# Shaping a minibinder for a bacterial peptidyl-prolyl cis-trans isomerase

The target is a bacterial peptidyl-prolyl cis-trans isomerase.

Target sequence: MTQSVQPDSLVTLHYRIALENGQPLISTFEGTPATLQMGAGELLPSLERMLAGLPVGTHQQFTLAPEDAFGPYNPELVEHVKREHMPEEEIEAMTIMEFGAPDGTRYSGLVREINDAFAVVDFNHPLAGKTIRFEVDIIGVV

Starting binder: QLFEKIKKAITPKQFLRLLAKLSELQKKAAKAKKKGEFDPEFVKKAFDKIPKNEKEMVKLMLYAVLQQ

Backbone model:
Amino acid sequence: MTQSVQPDSLVTLHYRIALENGQPLISTFEGTPATLQMGAGELLPSLERMLAGLPVGTHQQFTLAPEDAFGPYNPELVEHVKREHMPEEEIEAMTIMEFGAPDGTRYSGLVREINDAFAVVDFNHPLAGKTIRFEVDIIGVV
Amino acid sequence: QLFEKIKKAITPKQFLRLLAKLSELQKKAAKAKKKGEFDPEFVKKAFDKIPKNEKEMVKLMLYAVLQQ
């Protein structure tokens, strides 16, 4: 009888993602278990790999360095974008916006600061460079 | 409390999908930068097409990160 997570399993579990200091960002543990379809992109591949092969009944916490989580912080992805190249409407700092290139390619950037001349836009993941706590409790596999 | 605000903005499954999406977008930006195709002149226009709940979640994540 095989009851371990496989690449195409539908997994019933509790999960929690928290910062290194233990501050939870999201958790199912306070409520009912959730489901995740392995191989469907619902979970970052690096986190999905942590679930691979875990048997039903496993309750485990992983501490993931940036290279195993959301990647290193890259200072070269911080840009100054001229205010005239942004929408005229009021833009809130500490928010995410979609940015376009002349060739139609789109990117998401975090507006860290904005003034009358320019915005400081950070194209890193919000959790880039951070160690993450990832906790799972595997309840069922089908 | 920050965790309670996050729960109001987004479901756990939506949160996981958002994290995965942002990782792919960062990889895309990093790849373009390495090729020399991503500099201030390259990124000339901004569009506000991000869903409100995702904007709120990112704001809360940034707040949490800054408090570490």

Every structure and every verdict on binding here comes from computation, not from measurement.

## 1. F42L + V58K + L62F

On the binder's strand, Phe42 rests against target Ala101 and Tyr107. In helix 3, Val58 meets target Ile96, and Leu62 meets target Met94, Leu110 and Pro126. The changes are predicted to destabilize the complex greatly. Leu42 finds no stable partner, while Lys58 hydrogen-bonds to target Ser108 but brings a charge between Ile96 and Pro126, probably at a desolvation cost. The starting binder remains the working design.

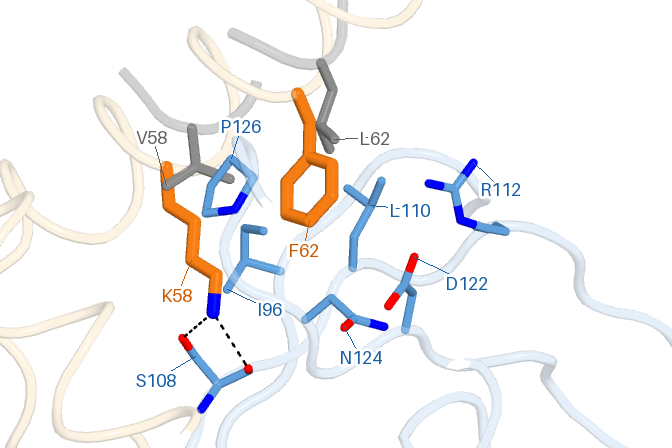
L62F and V58K near target Ile96, Ser108, Leu110 and Pro126, with old side chains gray, new ones orange and target residues blue. Each close-up shows one of several predicted models, with close polar atoms joined by dashes; the description keeps to bonds found in a majority of the models.

## 2. R17T + D39Y + K44A

Arg17 in helix 2 only brushes target Glu42, as loop residue Asp39 does target Glu79, and strand residue Lys44 target His85 and Gly100. Replacing them is expected to hurt. The binder shifts, Ala44 has no lasting contact, and binder Lys33 loses its hydrogen bond to the backbone of target Glu76. Such faint original contacts do not explain the result.

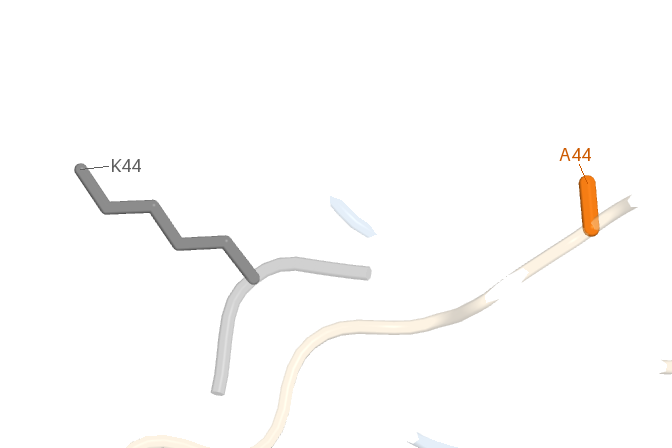
K44A, with the old binder overlaid on the new pose and no target residue near enough to draw.

## 3. K45S + F47S + V65M

Binder Lys45 and Phe47, in the strand and following loop, pair their backbones with target Gly100 and Glu98; Val65 in helix 3 touches target Lys130. This design is predicted to destabilize the complex. Met65 adds contacts with target Leu19 and Leu127, but neither serine keeps the backbone pairing, which may matter more.

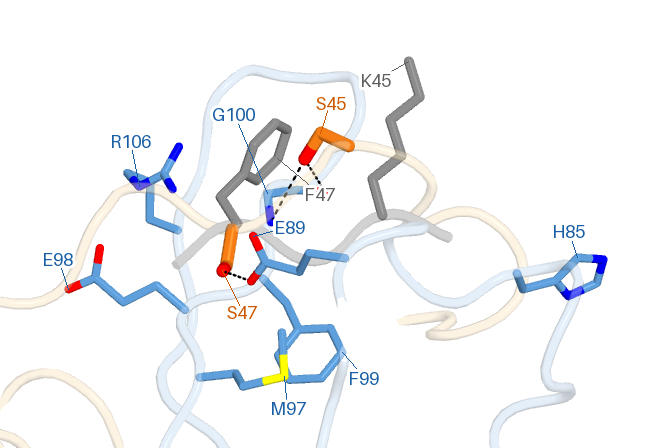
F47S and K45S near target Glu98, Gly100 and Arg106.

## 4. L2Q + K28M + V65A

Leu2 in helix 1 touches target Gln23, Lys28 in helix 2 grazes target Thr105 to Tyr107, and Val65 meets target Lys130. The combination is expected to hurt badly. Met28 settles against target Thr105, but Gln2 disengages, Ala65 hardly reaches the target, and binder Phe3 leaves target Pro24, Leu25 and Ile26. Lost nonpolar burial is a likely cause.

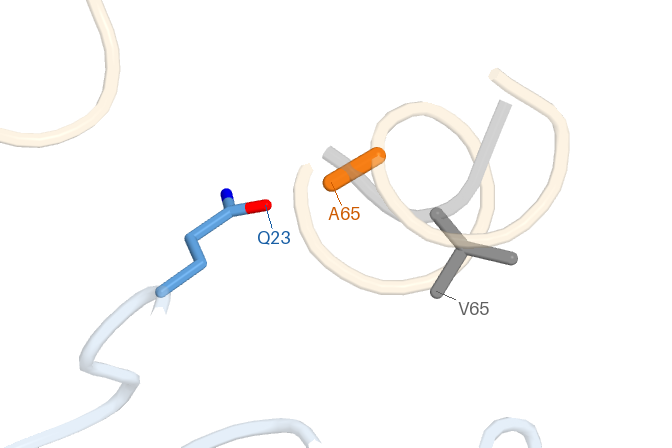
V65A beside target Gln23, with the old binder overlaid on the new pose.

## 5. A20K + Q26R + K45R

In helix 2, Ala20 skims target Leu44, and Gln26 hydrogen-bonds to the backbones of target Pro72 and His125. Binder Lys45 pairs with target Gly100. A less stable complex is predicted. Arg45 preserves the pairing and Lys20 bonds to target Gly41, but Arg26 gives up the bond to His125, possibly part of the cost.

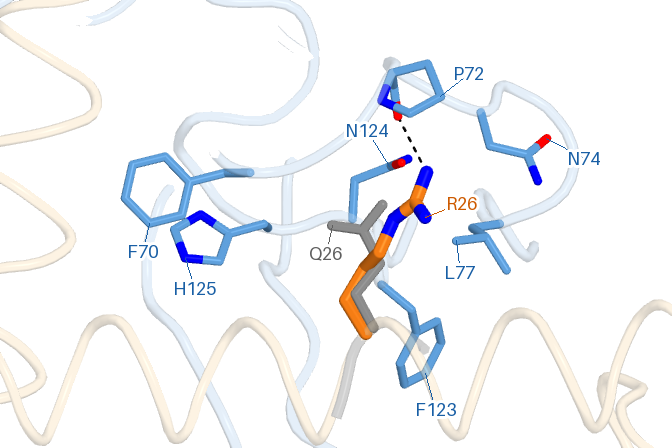
Q26R among target Pro72, Leu77, Asn124 and His125.

## 6. L16F + A20L + V65F

Leu16 in helix 2 nestles among target Tyr15, Leu36 and Leu43; binder Ala20 and Val65 lie by target Leu44 and Lys130. Enlarging all three is predicted to be strongly destabilizing. Phe16 now meets target Ile17, Leu43 and Leu47, Leu20 presses on target Leu44, and Phe65 turns to target Leu25. These pairings look chemically reasonable and leave the penalty unexplained.

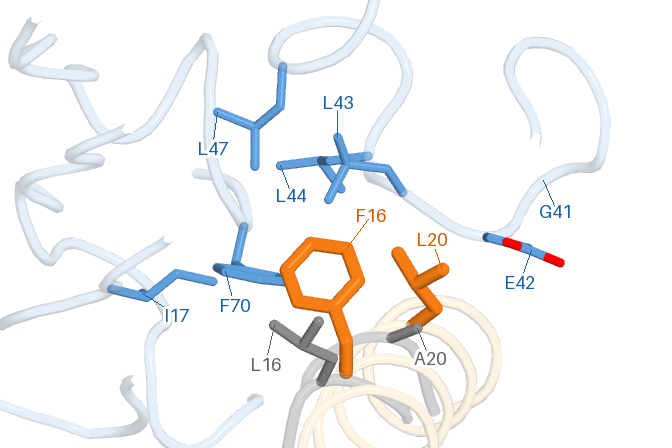
L16F and A20L near target Ile17, Leu43, Leu44 and Leu47.

## 7. E41I + I50K + K59Y

Strand residue Glu41 has no regular partner, loop residue Ile50 lies along target Ile96 to Glu98, and Lys59 in helix 3 forms a salt bridge with target Glu92. The changes are predicted to stabilize the complex, and all enter the working design.

In a shifted pose, Ile41 pairs its backbone with target Gly100, Lys50 takes over the bridge to Glu92, and Tyr59 bonds to the backbone of target Leu25. Helix 1 loses contacts. Isoleucine's preference for strands may favor the new pairing, though no change is tested alone.

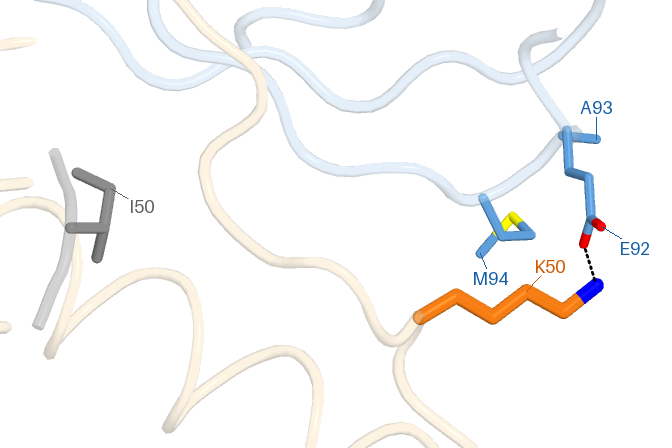
I50K near target Glu92, Ala93 and Met94, with the old binder overlaid on the new pose.

## 8. A29L + K45R + K50E

In the new working design, Ala29 of helix 2 touches target Leu77 and Tyr107, Lys45 touches target Thr95, and Lys50 bridges to target Glu92. This set is expected to hurt severely. Leu29 adds target Phe123 and Arg45 pairs with target Glu98, but Glu50 detaches, the pose moves and binder Ile41 loses its backbone bond. Repulsion between Glu50 and target Glu92 is a plausible trigger.

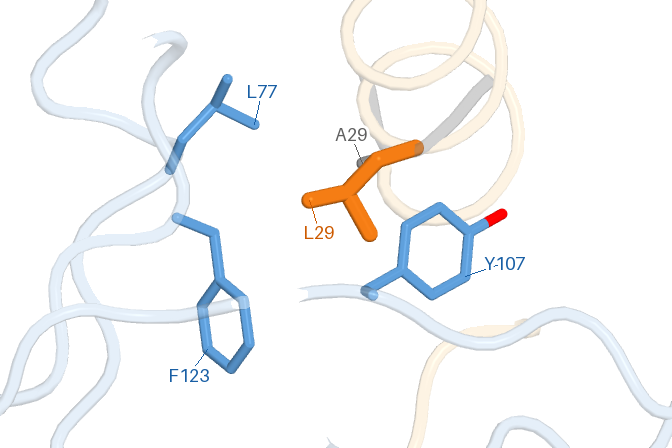
A29L facing target Leu77, Tyr107 and Phe123.

## 9. L16W + Q26N + F42L

Binder Leu16 occupies the pocket by target Tyr15, Gln26 bonds to target Asn124 and His125, and Phe42 now lies on target Pro87, Met97 and Phe99. Predicted stability is about the same, so the working design stands. Trp16 hydrogen-bonds to Tyr15, Asn26 retains His125, and Leu42 covers much the same patch as phenylalanine. The pocket evidently accepts a large ring, so bulk at position 16 seems insufficient to explain design 6.

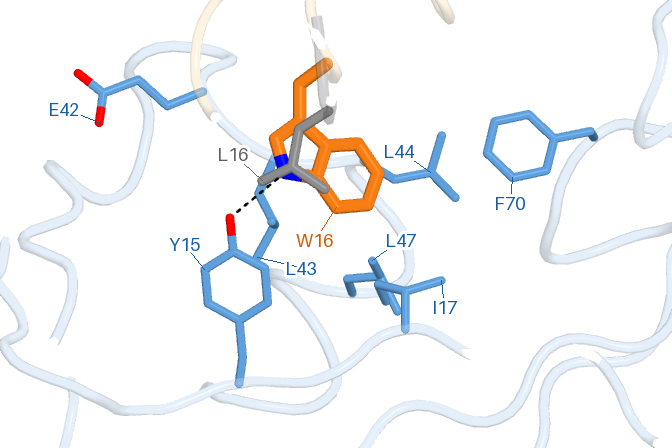
L16W among target Tyr15, Ile17, Leu43 and Leu47.

## 10. Q26R + A29L + M57F

Binder Gln26 contacts target Leu77, Asn124 and His125, Ala29 contacts target Leu77 and Tyr107, and Met57 in helix 3 meets target Leu110. These changes are expected neither to help nor to hurt, and are set aside. Arg26 bonds to the backbone of target Pro72, Leu29 reaches target Phe123, and Phe57 adds target Ile96 and Pro126. Binder Pro40 loses Phe123, so gains and losses may cancel.

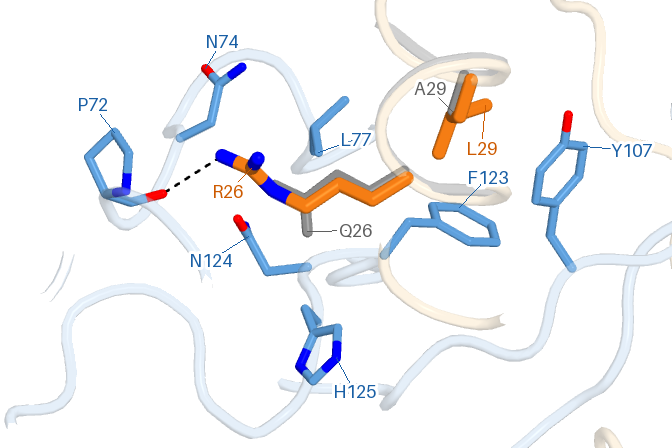
Q26R and A29L near target Pro72, Leu77, Tyr107, Phe123 and His125.

## 11. L16M + K33N + D39Y

Binder Leu16 sits against target Tyr15, Leu36 and Leu43, Lys33 in helix 2 bridges to target Glu79, and Asp39 grazes target Gly100 and Pro102. The prediction is essentially unchanged, and the working design stays. Met16 extends to target Ile17, Leu47 and Phe134, while Tyr39 remains peripheral. Asn33 hydrogen-bonds to target Glu76 and Glu79, perhaps compensating for the salt bridge.

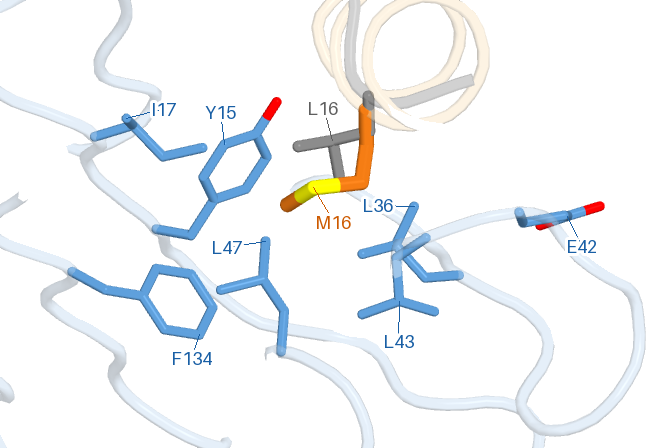
L16M surrounded by target Tyr15, Ile17, Leu36, Leu43, Leu47 and Phe134.

## 12. A29E + A30N + K50V

In helix 2, Ala29 faces target Leu77 and Tyr107, and Ala30 brushes target Asn74 and Leu77. Binder Lys50 engages target Glu92 and Met94. No appreciable effect is expected, and nothing is carried forward. Glu29 reaches target Phe123, Asn30 bonds to Asn74, and Val50 rests on target Glu92, Met94 and Thr95. The salt bridge thus appears dispensable here, perhaps because valine keeps the loop in contact.

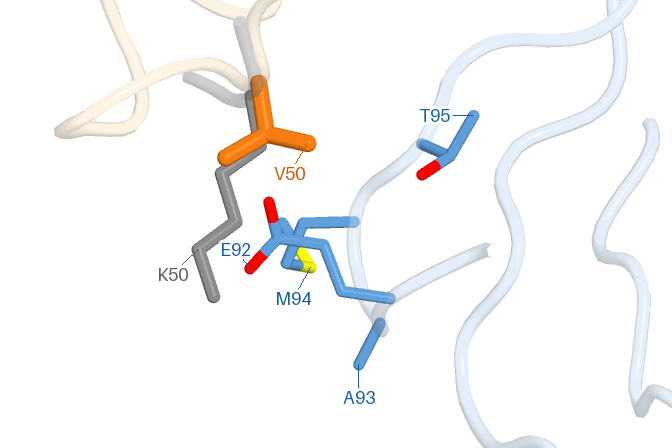
K50V beside target Glu92, Met94 and Thr95.

## 13. K33V + F42W + E54H

Binder Lys33 bridges to target Glu79, and Glu54 in helix 3 to target Lys130; Phe42 covers target Pro87, Met97 and Phe99. The complex is predicted to be much less stable. Both bridges vanish, Trp42 moves to target Phe99, Gly100 and Arg106, and in the altered pose binder Val43 loses its backbone pairing with target Glu98. Either the missing charges or the larger ring could be responsible.

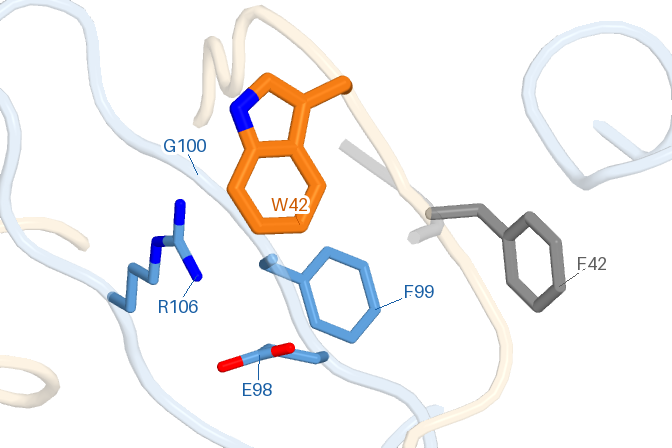
F42W near target Phe99, Gly100 and Arg106, with the old binder overlaid on the new pose.

## 14. F42P + M57Y + L60F

Binder Phe42 lies on target Pro87, Met97 and Phe99, while Met57 and Leu60 in helix 3 touch target Leu110 and Ile96, respectively. Together the changes are expected to help, and this becomes the working design.

Pro42 fits against target Val81, Met86 and Phe99, Tyr57 spans target Ile96, Leu110 and Pro126, and Phe60 stays on Ile96. Binder Lys45 gains hydrogen bonds to target Glu89 and Glu90. Proline may preorganize the backbone while the rings bury nonpolar surface, but their contributions cannot be separated.

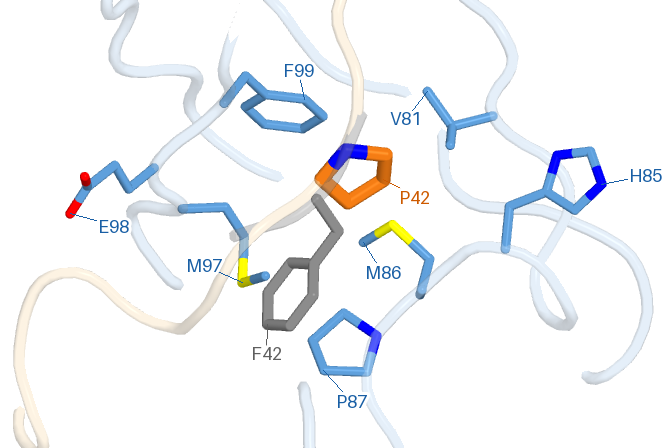
F42P among target Val81, Met86, Pro87, Met97 and Phe99.

## 15. K45L + K50E + Y57H

Binder Lys45 now bonds to target Glu89 and Glu90, Lys50 bridges to target Glu92, and Tyr57 covers target Ile96, Leu110 and Pro126. Replacing them is predicted to destabilize the complex sharply. Leu45 merely grazes Glu89, and neither Glu50 nor His57 holds a contact. Removing two positive charges and adding a negative one probably suits this acidic target loop poorly.

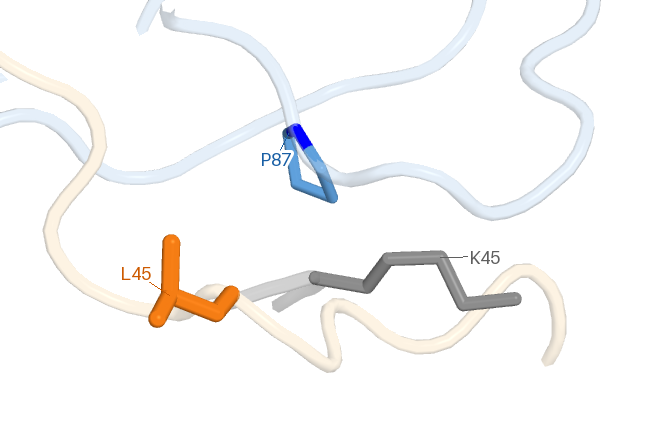
K45L near target Pro87, with the old binder overlaid on the new pose.

## 16. F15Y + S23V + L25F

Along helix 2, Phe15 touches target Leu25 and Ile26, Ser23 skims target Leu44, Phe70 and His125, and the binder's own Leu25 meets target Tyr107. Stability is predicted to stay level, so the changes are not kept. Val23 firms up serine's contacts and Phe25 adds target Thr105. Binder Tyr15 and Tyr59, however, both lose interactions with target Leu25, which may offset the gains.

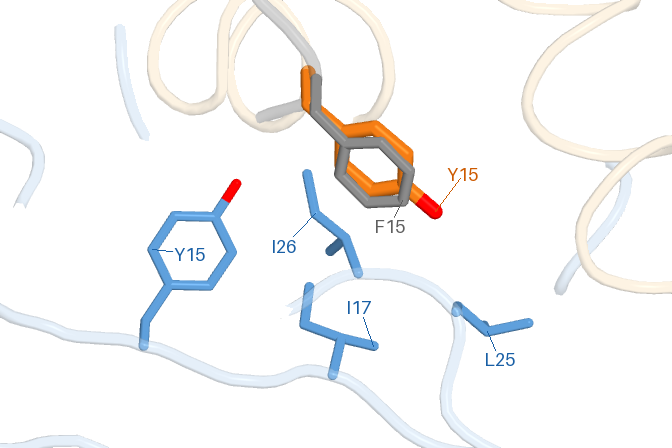
F15Y near target Tyr15, Ile17, Leu25 and Ile26.

## 17. L19A + Q26N + Q68E

Leu19 in helix 2 touches target Phe70 and bonds through its backbone to target His125. Binder Gln26 engages target Leu77, Asn124 and His125, and terminal Gln68 meets target Arg106. The expected effect is neutral, leaving the working design in place. Ala19 and Glu68 keep the same partners, and Asn26 retains only His125. The surviving bonds to that histidine may matter more than side-chain length.

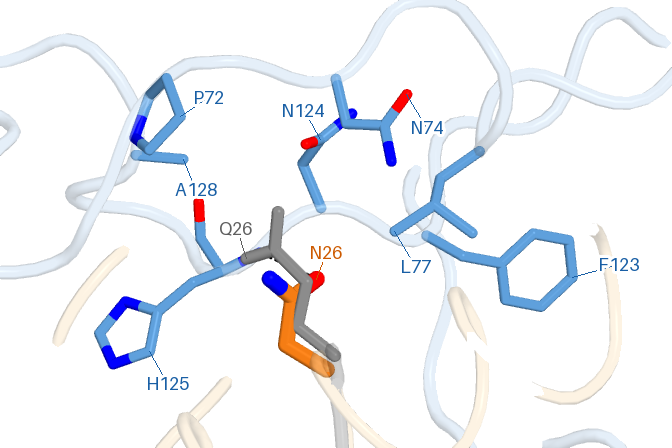
Q26N near target Leu77, Asn124 and His125.

## 18. K44M + P51S + A64F

Binder Lys44 pairs its backbone with target Glu98, loop residue Pro51 rests on target Ile96, and Ala64 in helix 3 brushes target Ser108. This design is expected to hurt greatly. Met44 loses the pairing, Ser51 and Phe64 lack stable partners, and binder Lys45 lets go of target Glu89. Lysine's charge and proline's rigidity may both help seat this segment.

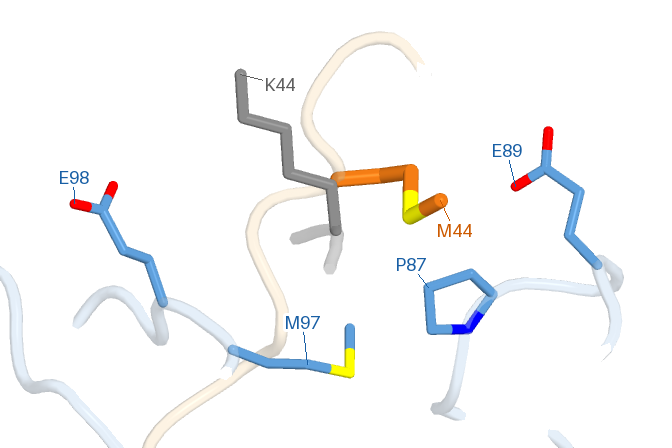
K44M near target Pro87, Glu89, Met97 and Glu98.

## 19. A29L + P42F + D48S

Binder Ala29 touches target Tyr107, Pro42 meets target Val81, Met86 and Phe99, and loop residue Asp48 has no lasting contact. The changes are predicted to destabilize the complex. Leu29 adds target Leu77 and Phe123, Phe42 pairs its backbone with target His85, and Ser48 stays free. Binder Gln26 loses its hold on target His125, suggesting that the added bulk displaces helix 2.

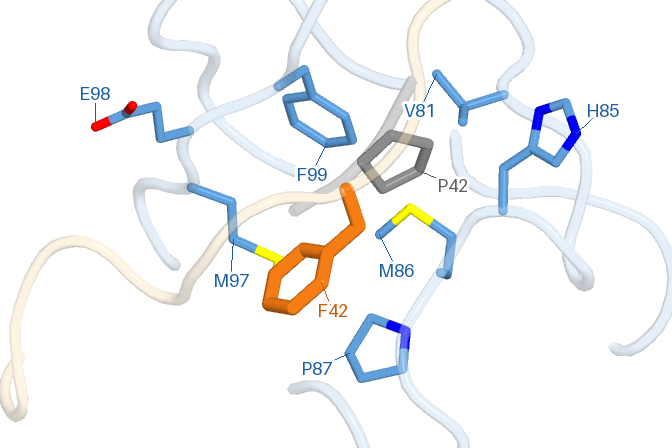
P42F among target Val81, His85, Met86, Pro87 and Phe99.

## What the target wants from a binder

The best is design 14, carrying E41I + F42P + I50K + M57Y + K59Y + L60F. Its interface is modelled with confidence, and its complex is predicted to be far more stable than the starting one.

Final binder: QLFEKIKKAITPKQFLRLLAKLSELQKKAAKAKKKGEFDPIPVKKAFDKKPKNEKEYVYFMLYAVLQQ

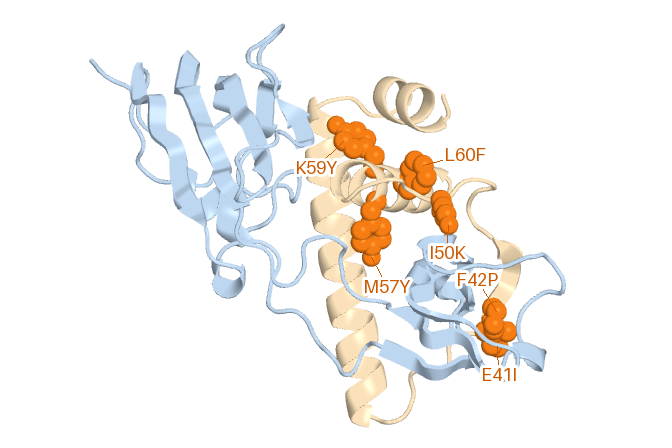
The whole final complex, with the target pale blue, the binder pale orange and side chains that differ from the start as orange spheres.

The predictions favor a binder whose residues 41 to 46 pair their backbone with target Ile96, Glu98 and Gly100. Position 42 suits a nonpolar residue against target Phe99, with proline in the best combination. Lysines at 44, 45 and 50 complement the target's nearby glutamates. Every design replacing Lys44 or Lys45 fares worse, though always alongside other changes, whereas position 50 tolerates valine.

On helix 2, they favor a hydrophobic residue at 16, where leucine, methionine and tryptophan all serve, an amide at 26 near target His125, and a polar partner at 33 for target Glu79. On helix 3, the favored combination has aromatic rings at 57 and 60 over target Ile96, Tyr59 bonded to the backbone of target Leu25, and Glu54 opposite target Lys130.

The predictions argue against glutamate at binder position 50 and against combinations that break the strand's pairing or strip away several salt bridges. Extra bulk on helix 2 often adds contacts but brings no predicted gain in these designs.